Reshaping an antibody Fv against a DUF6894 protein

The surface this binder covers has two parts: a long loop rich in polar side chains, and a neighboring helix that mixes glutamates with leucines. Between them, strand isoleucines help form a hydrophobic patch. The target is a DUF6894 domain-containing protein from Sphingomonas sp. Leaf357, and the binder is an antibody Fv.

Target sequence: MPRYFFNIHNDTLTQDYEGREFASLDAAREYAISETRILAAESVRELGHLILDHRIDILTTGHERVATIRFGDVIKIKPHEIGRKS

Starting design: VH: EVQLVESGGGLVQPGGSLRLSCAASEFAVFMYQMSWVRQAPGKGLEWVSVIQILGRIYYADSVKGRFTISRDNSKNTLYLQMNSLRAEDTGVYYCARDYNNSLKYWGQGTLVTVSS VL: DIQMTQSPSSLSASVGDRVTITCQASQDIYNYLNWYQQKPGKAPKLLIFDASKLDTGVPSRFSASGSGTDFTFTISSLQPEDIATYYCHQFFNHPMTFGQGTRLEIK

All structures and outcomes here come from a model's predictions, not from measurement. Binder residues are marked HC or LC for heavy or light chain, and unmarked residues belong to the target. Numbering runs sequentially along each chain rather than by an antibody scheme. Each variant is compared with the parent, the best design up to that point.

Q: HC Tyr32 lies against Asp11 in the target loop and hydrogen-bonds to it. What does the swap HC Y32W do?

A: It ranks far lower, and the model finds no reliable binding arrangement. Tryptophan is bulkier and lacks the hydroxyl, so it probably cannot meet the aspartate in the same way.

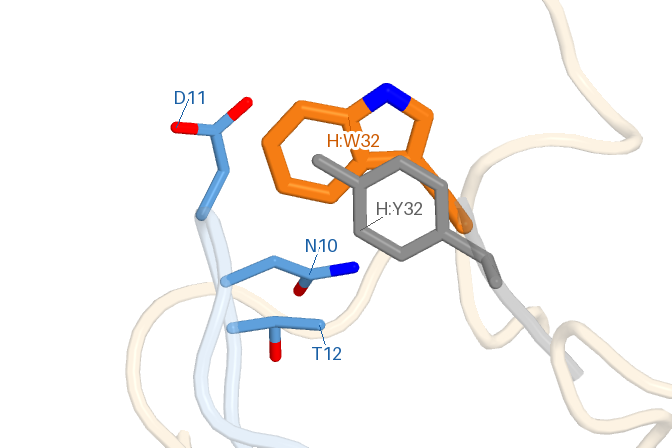
HC Y32W, with the old side chain in gray, the new one in orange, and target Asn10, Asp11 and Thr12 in blue. Only one of the repeated predictions is pictured each time, with dashes for its possible hydrogen bonds; some don't hold up in repeat predictions, and the text doesn't count them.

Q: HC Leu54, in CDR-H2, nestles among Ile8, Glu35, Leu39 and Ile56, while LC Tyr32 grazes His63. How does HC L54H + LC Y32N fare?

A: The calculation strongly disfavors it, leaving the docking uncertain. A polar histidine in the hydrophobic patch is the likelier culprit, though neither swap is tested alone.

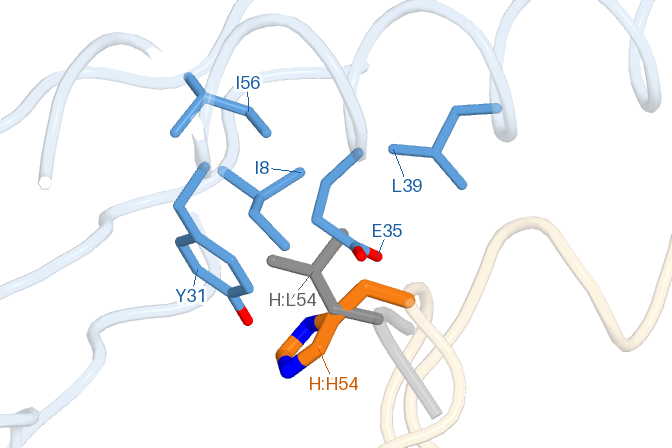
HC L54H overlaid on the parent's pose, with target Ile8, Tyr31, Glu35, Leu39 and Ile56.

Q: HC Ile53 rests on Ile8, Thr14 and Leu39, HC Asn100 hydrogen-bonds to the Leu13 backbone, and LC Phe92 brushes Tyr17. What comes of HC I53T + HC N100P + LC F92T?

A: This variant ranks much lower, with no dependable complex. Threonine offers less hydrophobic surface and proline lacks asparagine's hydrogen-bonding groups, but the blame cannot be assigned to one swap.

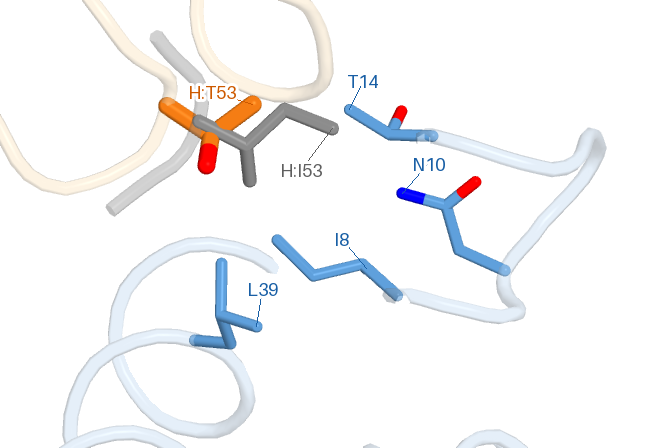
HC I53T beside target Ile8, Asn10, Thr14 and Leu39.

Q: HC Met31 bonds to Asn10 through its backbone. What if it changes along with HC Ile53 on the patch and LC Phe92 near Tyr17, in HC M31H + HC I53M + LC F92Y?

A: The trio is heavily disfavored, and the binder's placement becomes unclear. Flexible methionine may fill isoleucine's space poorly, although the other swaps could contribute.

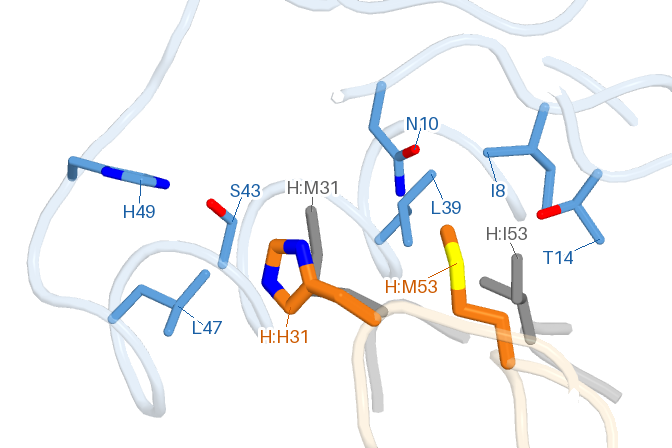
HC I53M and HC M31H with target Ile8, Asn10, Thr14, Leu39, Ser43, Leu47 and His49.

Q: HC Phe30, in CDR-H1, lies across Glu42, Ser43, Glu46 and Leu47 on the helix. What happens with HC F30A?

A: It ranks about level, so the parent stays. The binder shifts, and HC Ala30 touches only Glu46. HC Met31 trades its Asn10 bond for contact with Glu42, Ser43 and Glu46, while HC Ile53 leaves Thr14 and Leu39. The methionine seems to stand in for the missing ring.

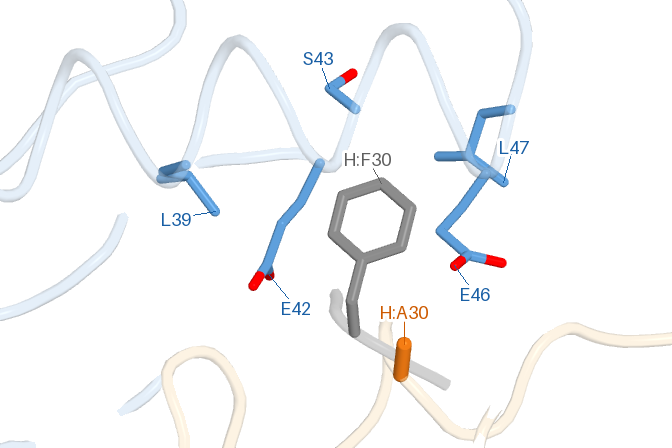
HC F30A facing target Leu39, Glu42, Ser43, Glu46 and Leu47.

Q: LC Phe92, in CDR-L3, makes only glancing contact with Tyr17. How does LC F92R compare?

A: It ranks higher and becomes the parent. The arginine also just skims Tyr17, so direct contacts do not explain the gain. A positive charge may suit the edge of this acidic surface.

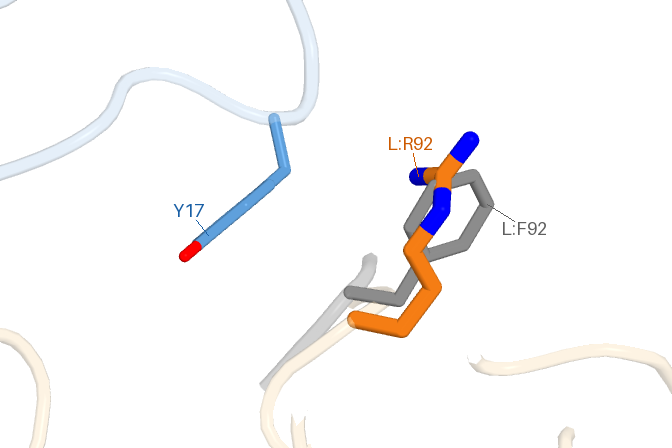
LC F92R next to target Tyr17.

Q: From CDR-H3, HC Asn100 hydrogen-bonds to the backbone of Leu13. What is the effect of HC N100D?

A: The variant ranks lower. Aspartate turns to Gln15, bonding to its backbone and side chain, and LC His94 picks up a bond to Glu18. Meanwhile HC Tyr32 loses Asp11, and HC Asn101 no longer packs against Gln15. Unlike an amide, a carboxylate cannot donate a hydrogen bond, which may force this rearrangement.

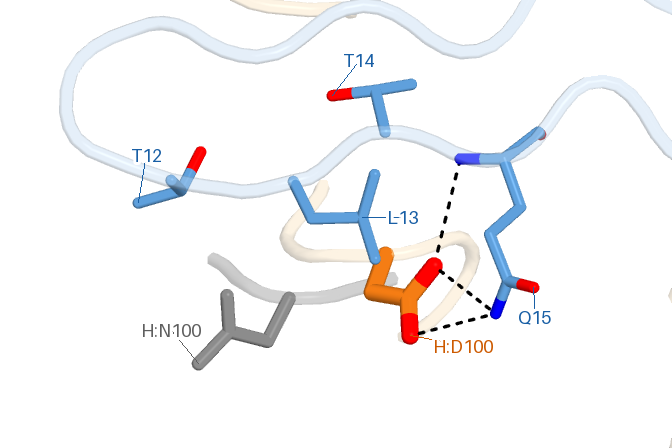
HC N100D along target Thr12, Leu13, Thr14 and Gln15.

Q: The helix stretch under HC Phe30 includes two acids, Glu42 and Glu46. Where does HC F30R land?

A: Far below the parent, with no trustworthy arrangement despite the opposite charges. Since alanine is tolerated, the trouble is probably fitting a long, charged side chain near Leu47 rather than losing the ring.

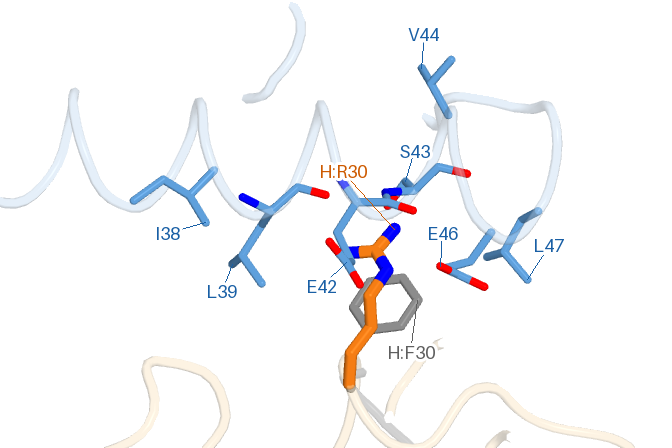
HC F30R overlaid on the parent's pose, with target Ile38, Leu39, Glu42, Ser43, Val44, Glu46 and Leu47.

Q: HC Ile53 sits against Ile8, Thr14 and Leu39. What about its isomer, through HC I53L?

A: It is strongly disfavored by the calculation, which cannot settle on a complex. Size and hydrophobicity hardly change, suggesting that isoleucine's particular shape matters. The earlier threonine and methionine variants fit that reading.

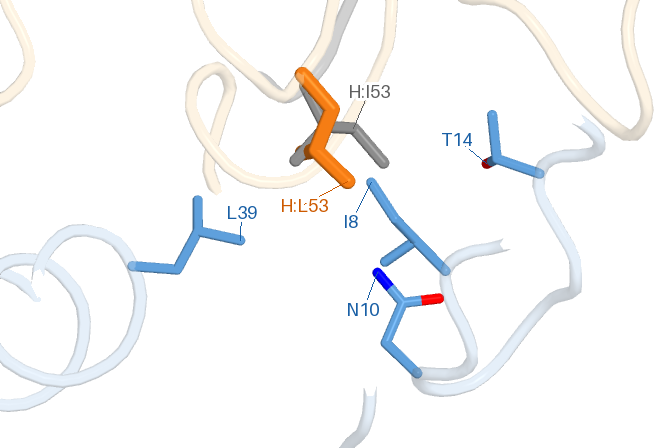
HC I53L among target Ile8, Asn10, Thr14 and Leu39.

Q: HC N100F puts an aromatic ring where asparagine bonds to the Leu13 backbone. How does it rank?

A: Much lower, and without a credible docking. Phenylalanine adds bulk and has no hydrogen-bonding group. Taken with the aspartate result, this suggests the loop prefers a small, neutral amide.

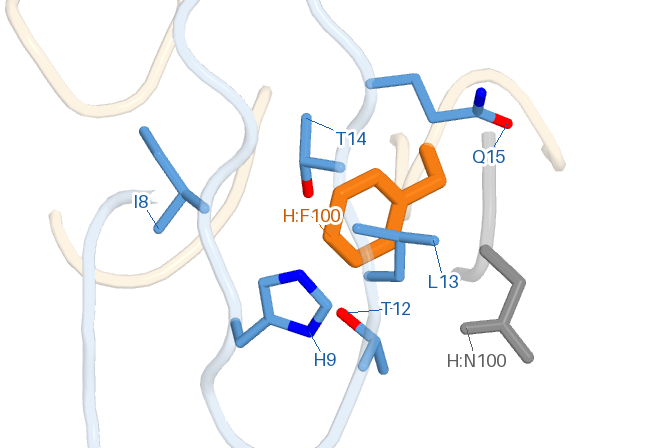
HC N100F overlaid on the parent's pose, with target Ile8, His9, Thr12, Leu13, Thr14 and Gln15.

Q: LC His94 bonds to Tyr17 and Glu18 in the starting design, but holds no consistent contact in the current parent. What does LC H94N do?

A: The calculation favors it, and the swap carries forward. Asparagine only brushes Glu18, too little to account for the improvement.

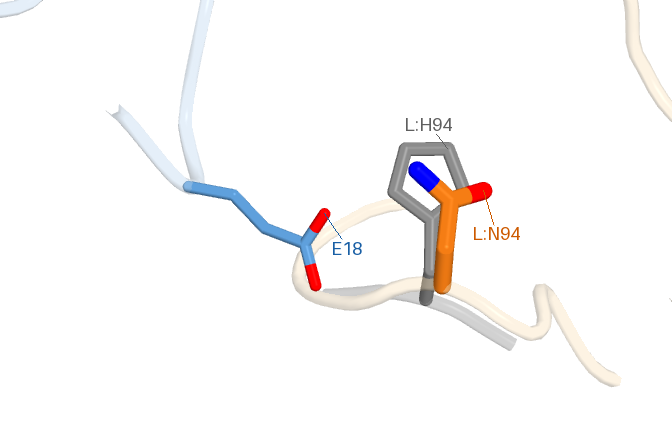
LC H94N near target Glu18.

Q: HC Gln33 lightly touches Thr14, and LC Tyr32, in CDR-L1, now leans on Tyr17. What follows from HC Q33N + LC Y32H?

A: The pair ranks higher, and both swaps join the parent. Each new residue keeps its predecessor's contact, while HC Tyr58 loses a hydrogen bond to Glu18. The contacts reveal neither why this helps nor which swap is responsible.

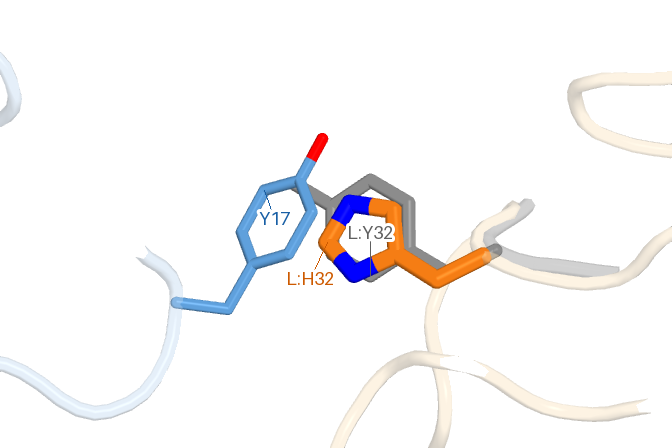
LC Y32H beside target Tyr17.

Q: HC Asn101 lies along Thr14, Gln15 and Tyr17 and bonds to the Gln15 backbone, while HC Phe30 covers the helix. How does HC F30H + HC N101T do?

A: It ranks far lower, with no reliable placement. Shorter, branched threonine may miss the backbone bond, or histidine may sit poorly on the helix.

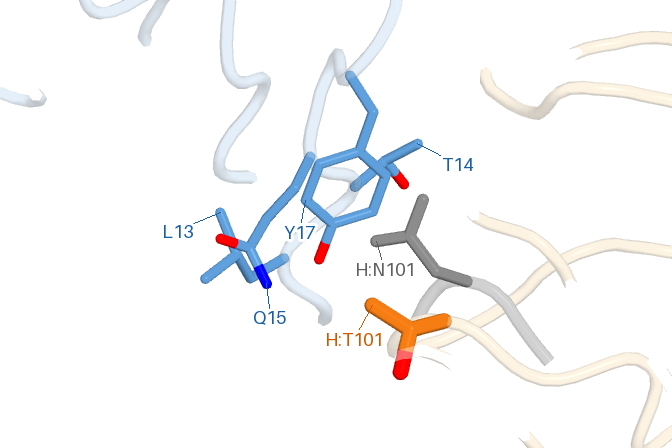
HC N101T overlaid on the parent's pose, with target Leu13, Thr14, Gln15 and Tyr17.

Q: HC Arg56 bonds to the Gly19 backbone, LC Phe91 presses on Tyr17, and LC Asn93 grazes Glu18. What is the result of HC R56H + LC F91H + LC N93S?

A: It is favored by the calculation, and all three swaps are kept. HC His56 rests against Arg20 and hydrogen-bonds to Tyr31, LC His91 eases off Tyr17, and LC Ser93 still grazes Glu18. Removing a positive charge beside Arg20 plausibly helps, though no variant isolates that swap.

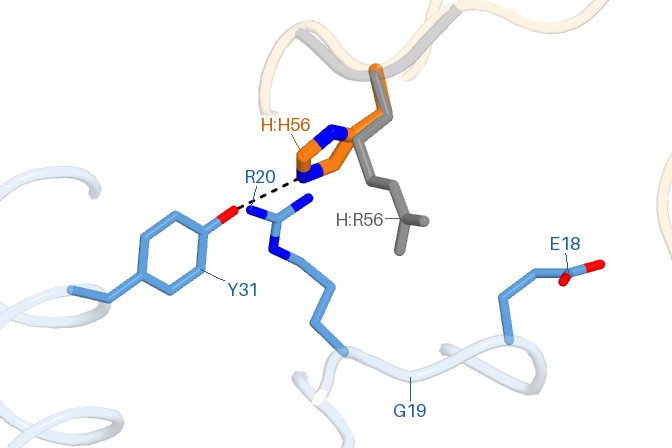
HC R56H with target Glu18, Gly19, Arg20 and Tyr31.

Q: HC Phe30 contacts the helix, HC Leu54 the hydrophobic patch, and HC Asn101 the loop around Gln15. What happens with HC F30L + HC L54S + HC N101Y?

A: The variant ranks far below the parent, and its binding geometry is unresolved. Serine probably leaves the patch underfilled and tyrosine may crowd the loop, but the three effects cannot be separated.

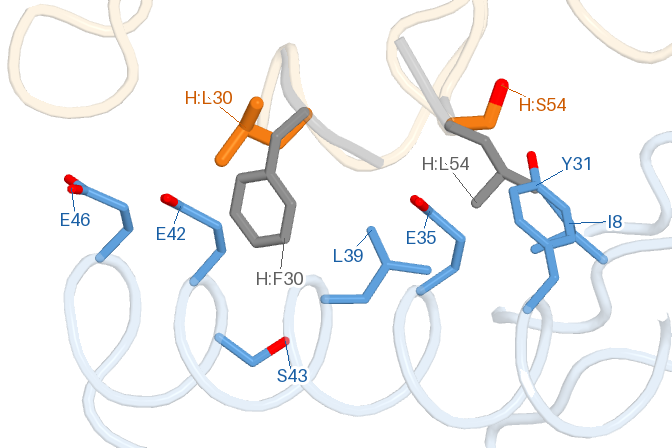
HC L54S and HC F30L overlaid on the parent's pose, with target Ile8, Tyr31, Glu35, Leu39, Glu42, Ser43 and Glu46.

The best design overall carries HC Q33N + HC R56H + LC Y32H + LC F91H + LC F92R + LC N93S + LC H94N. It ranks far higher than the start, and its interface is predicted with confidence.

Final design: VH: EVQLVESGGGLVQPGGSLRLSCAASEFAVFMYNMSWVRQAPGKGLEWVSVIQILGHIYYADSVKGRFTISRDNSKNTLYLQMNSLRAEDTGVYYCARDYNNSLKYWGQGTLVTVSS VL: DIQMTQSPSSLSASVGDRVTITCQASQDIYNHLNWYQQKPGKAPKLLIFDASKLDTGVPSRFSASGSGTDFTFTISSLQPEDIATYYCHQHRSNPMTFGQGTRLEIK

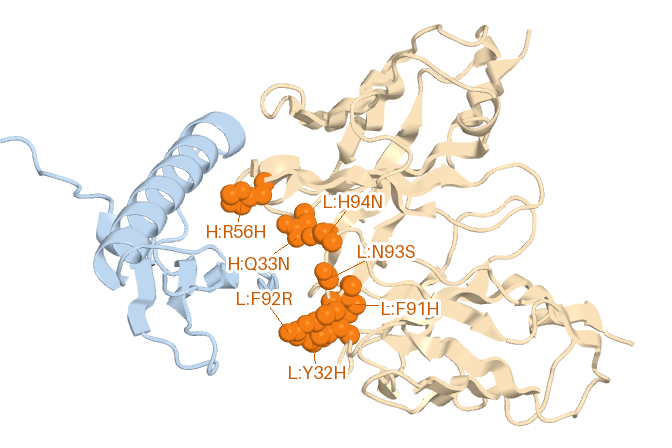
The whole final complex, with the target in pale blue, the binder in pale orange, and side chains that differ from the start as orange spheres.

For this target, the predictions favor keeping the heavy-chain core. That means branched hydrophobic side chains on the patch around Ile8 and Leu39, specifically HC Ile53 and probably HC Leu54. Along the loop, they favor HC Tyr32 on Asp11 and neutral amides that bond to the backbone, HC Asn100 and probably HC Asn101. On the helix, framework HC Asn73 bonds to Glu42 and HC Phe30 supplies packing, though alanine can replace that ring.

The predicted gains come around the rim, mostly from smaller or more polar side chains. In the final model, HC His56 meets Arg20 and Tyr31, LC His32 and LC Arg92 lie against Tyr17, and the backbone of LC Asn94 bonds to Glu18. The predictions argue against added bulk at HC 32 or HC 100, an acid at HC 100, arginine at HC 30, and polar or reshaped side chains on the hydrophobic patch.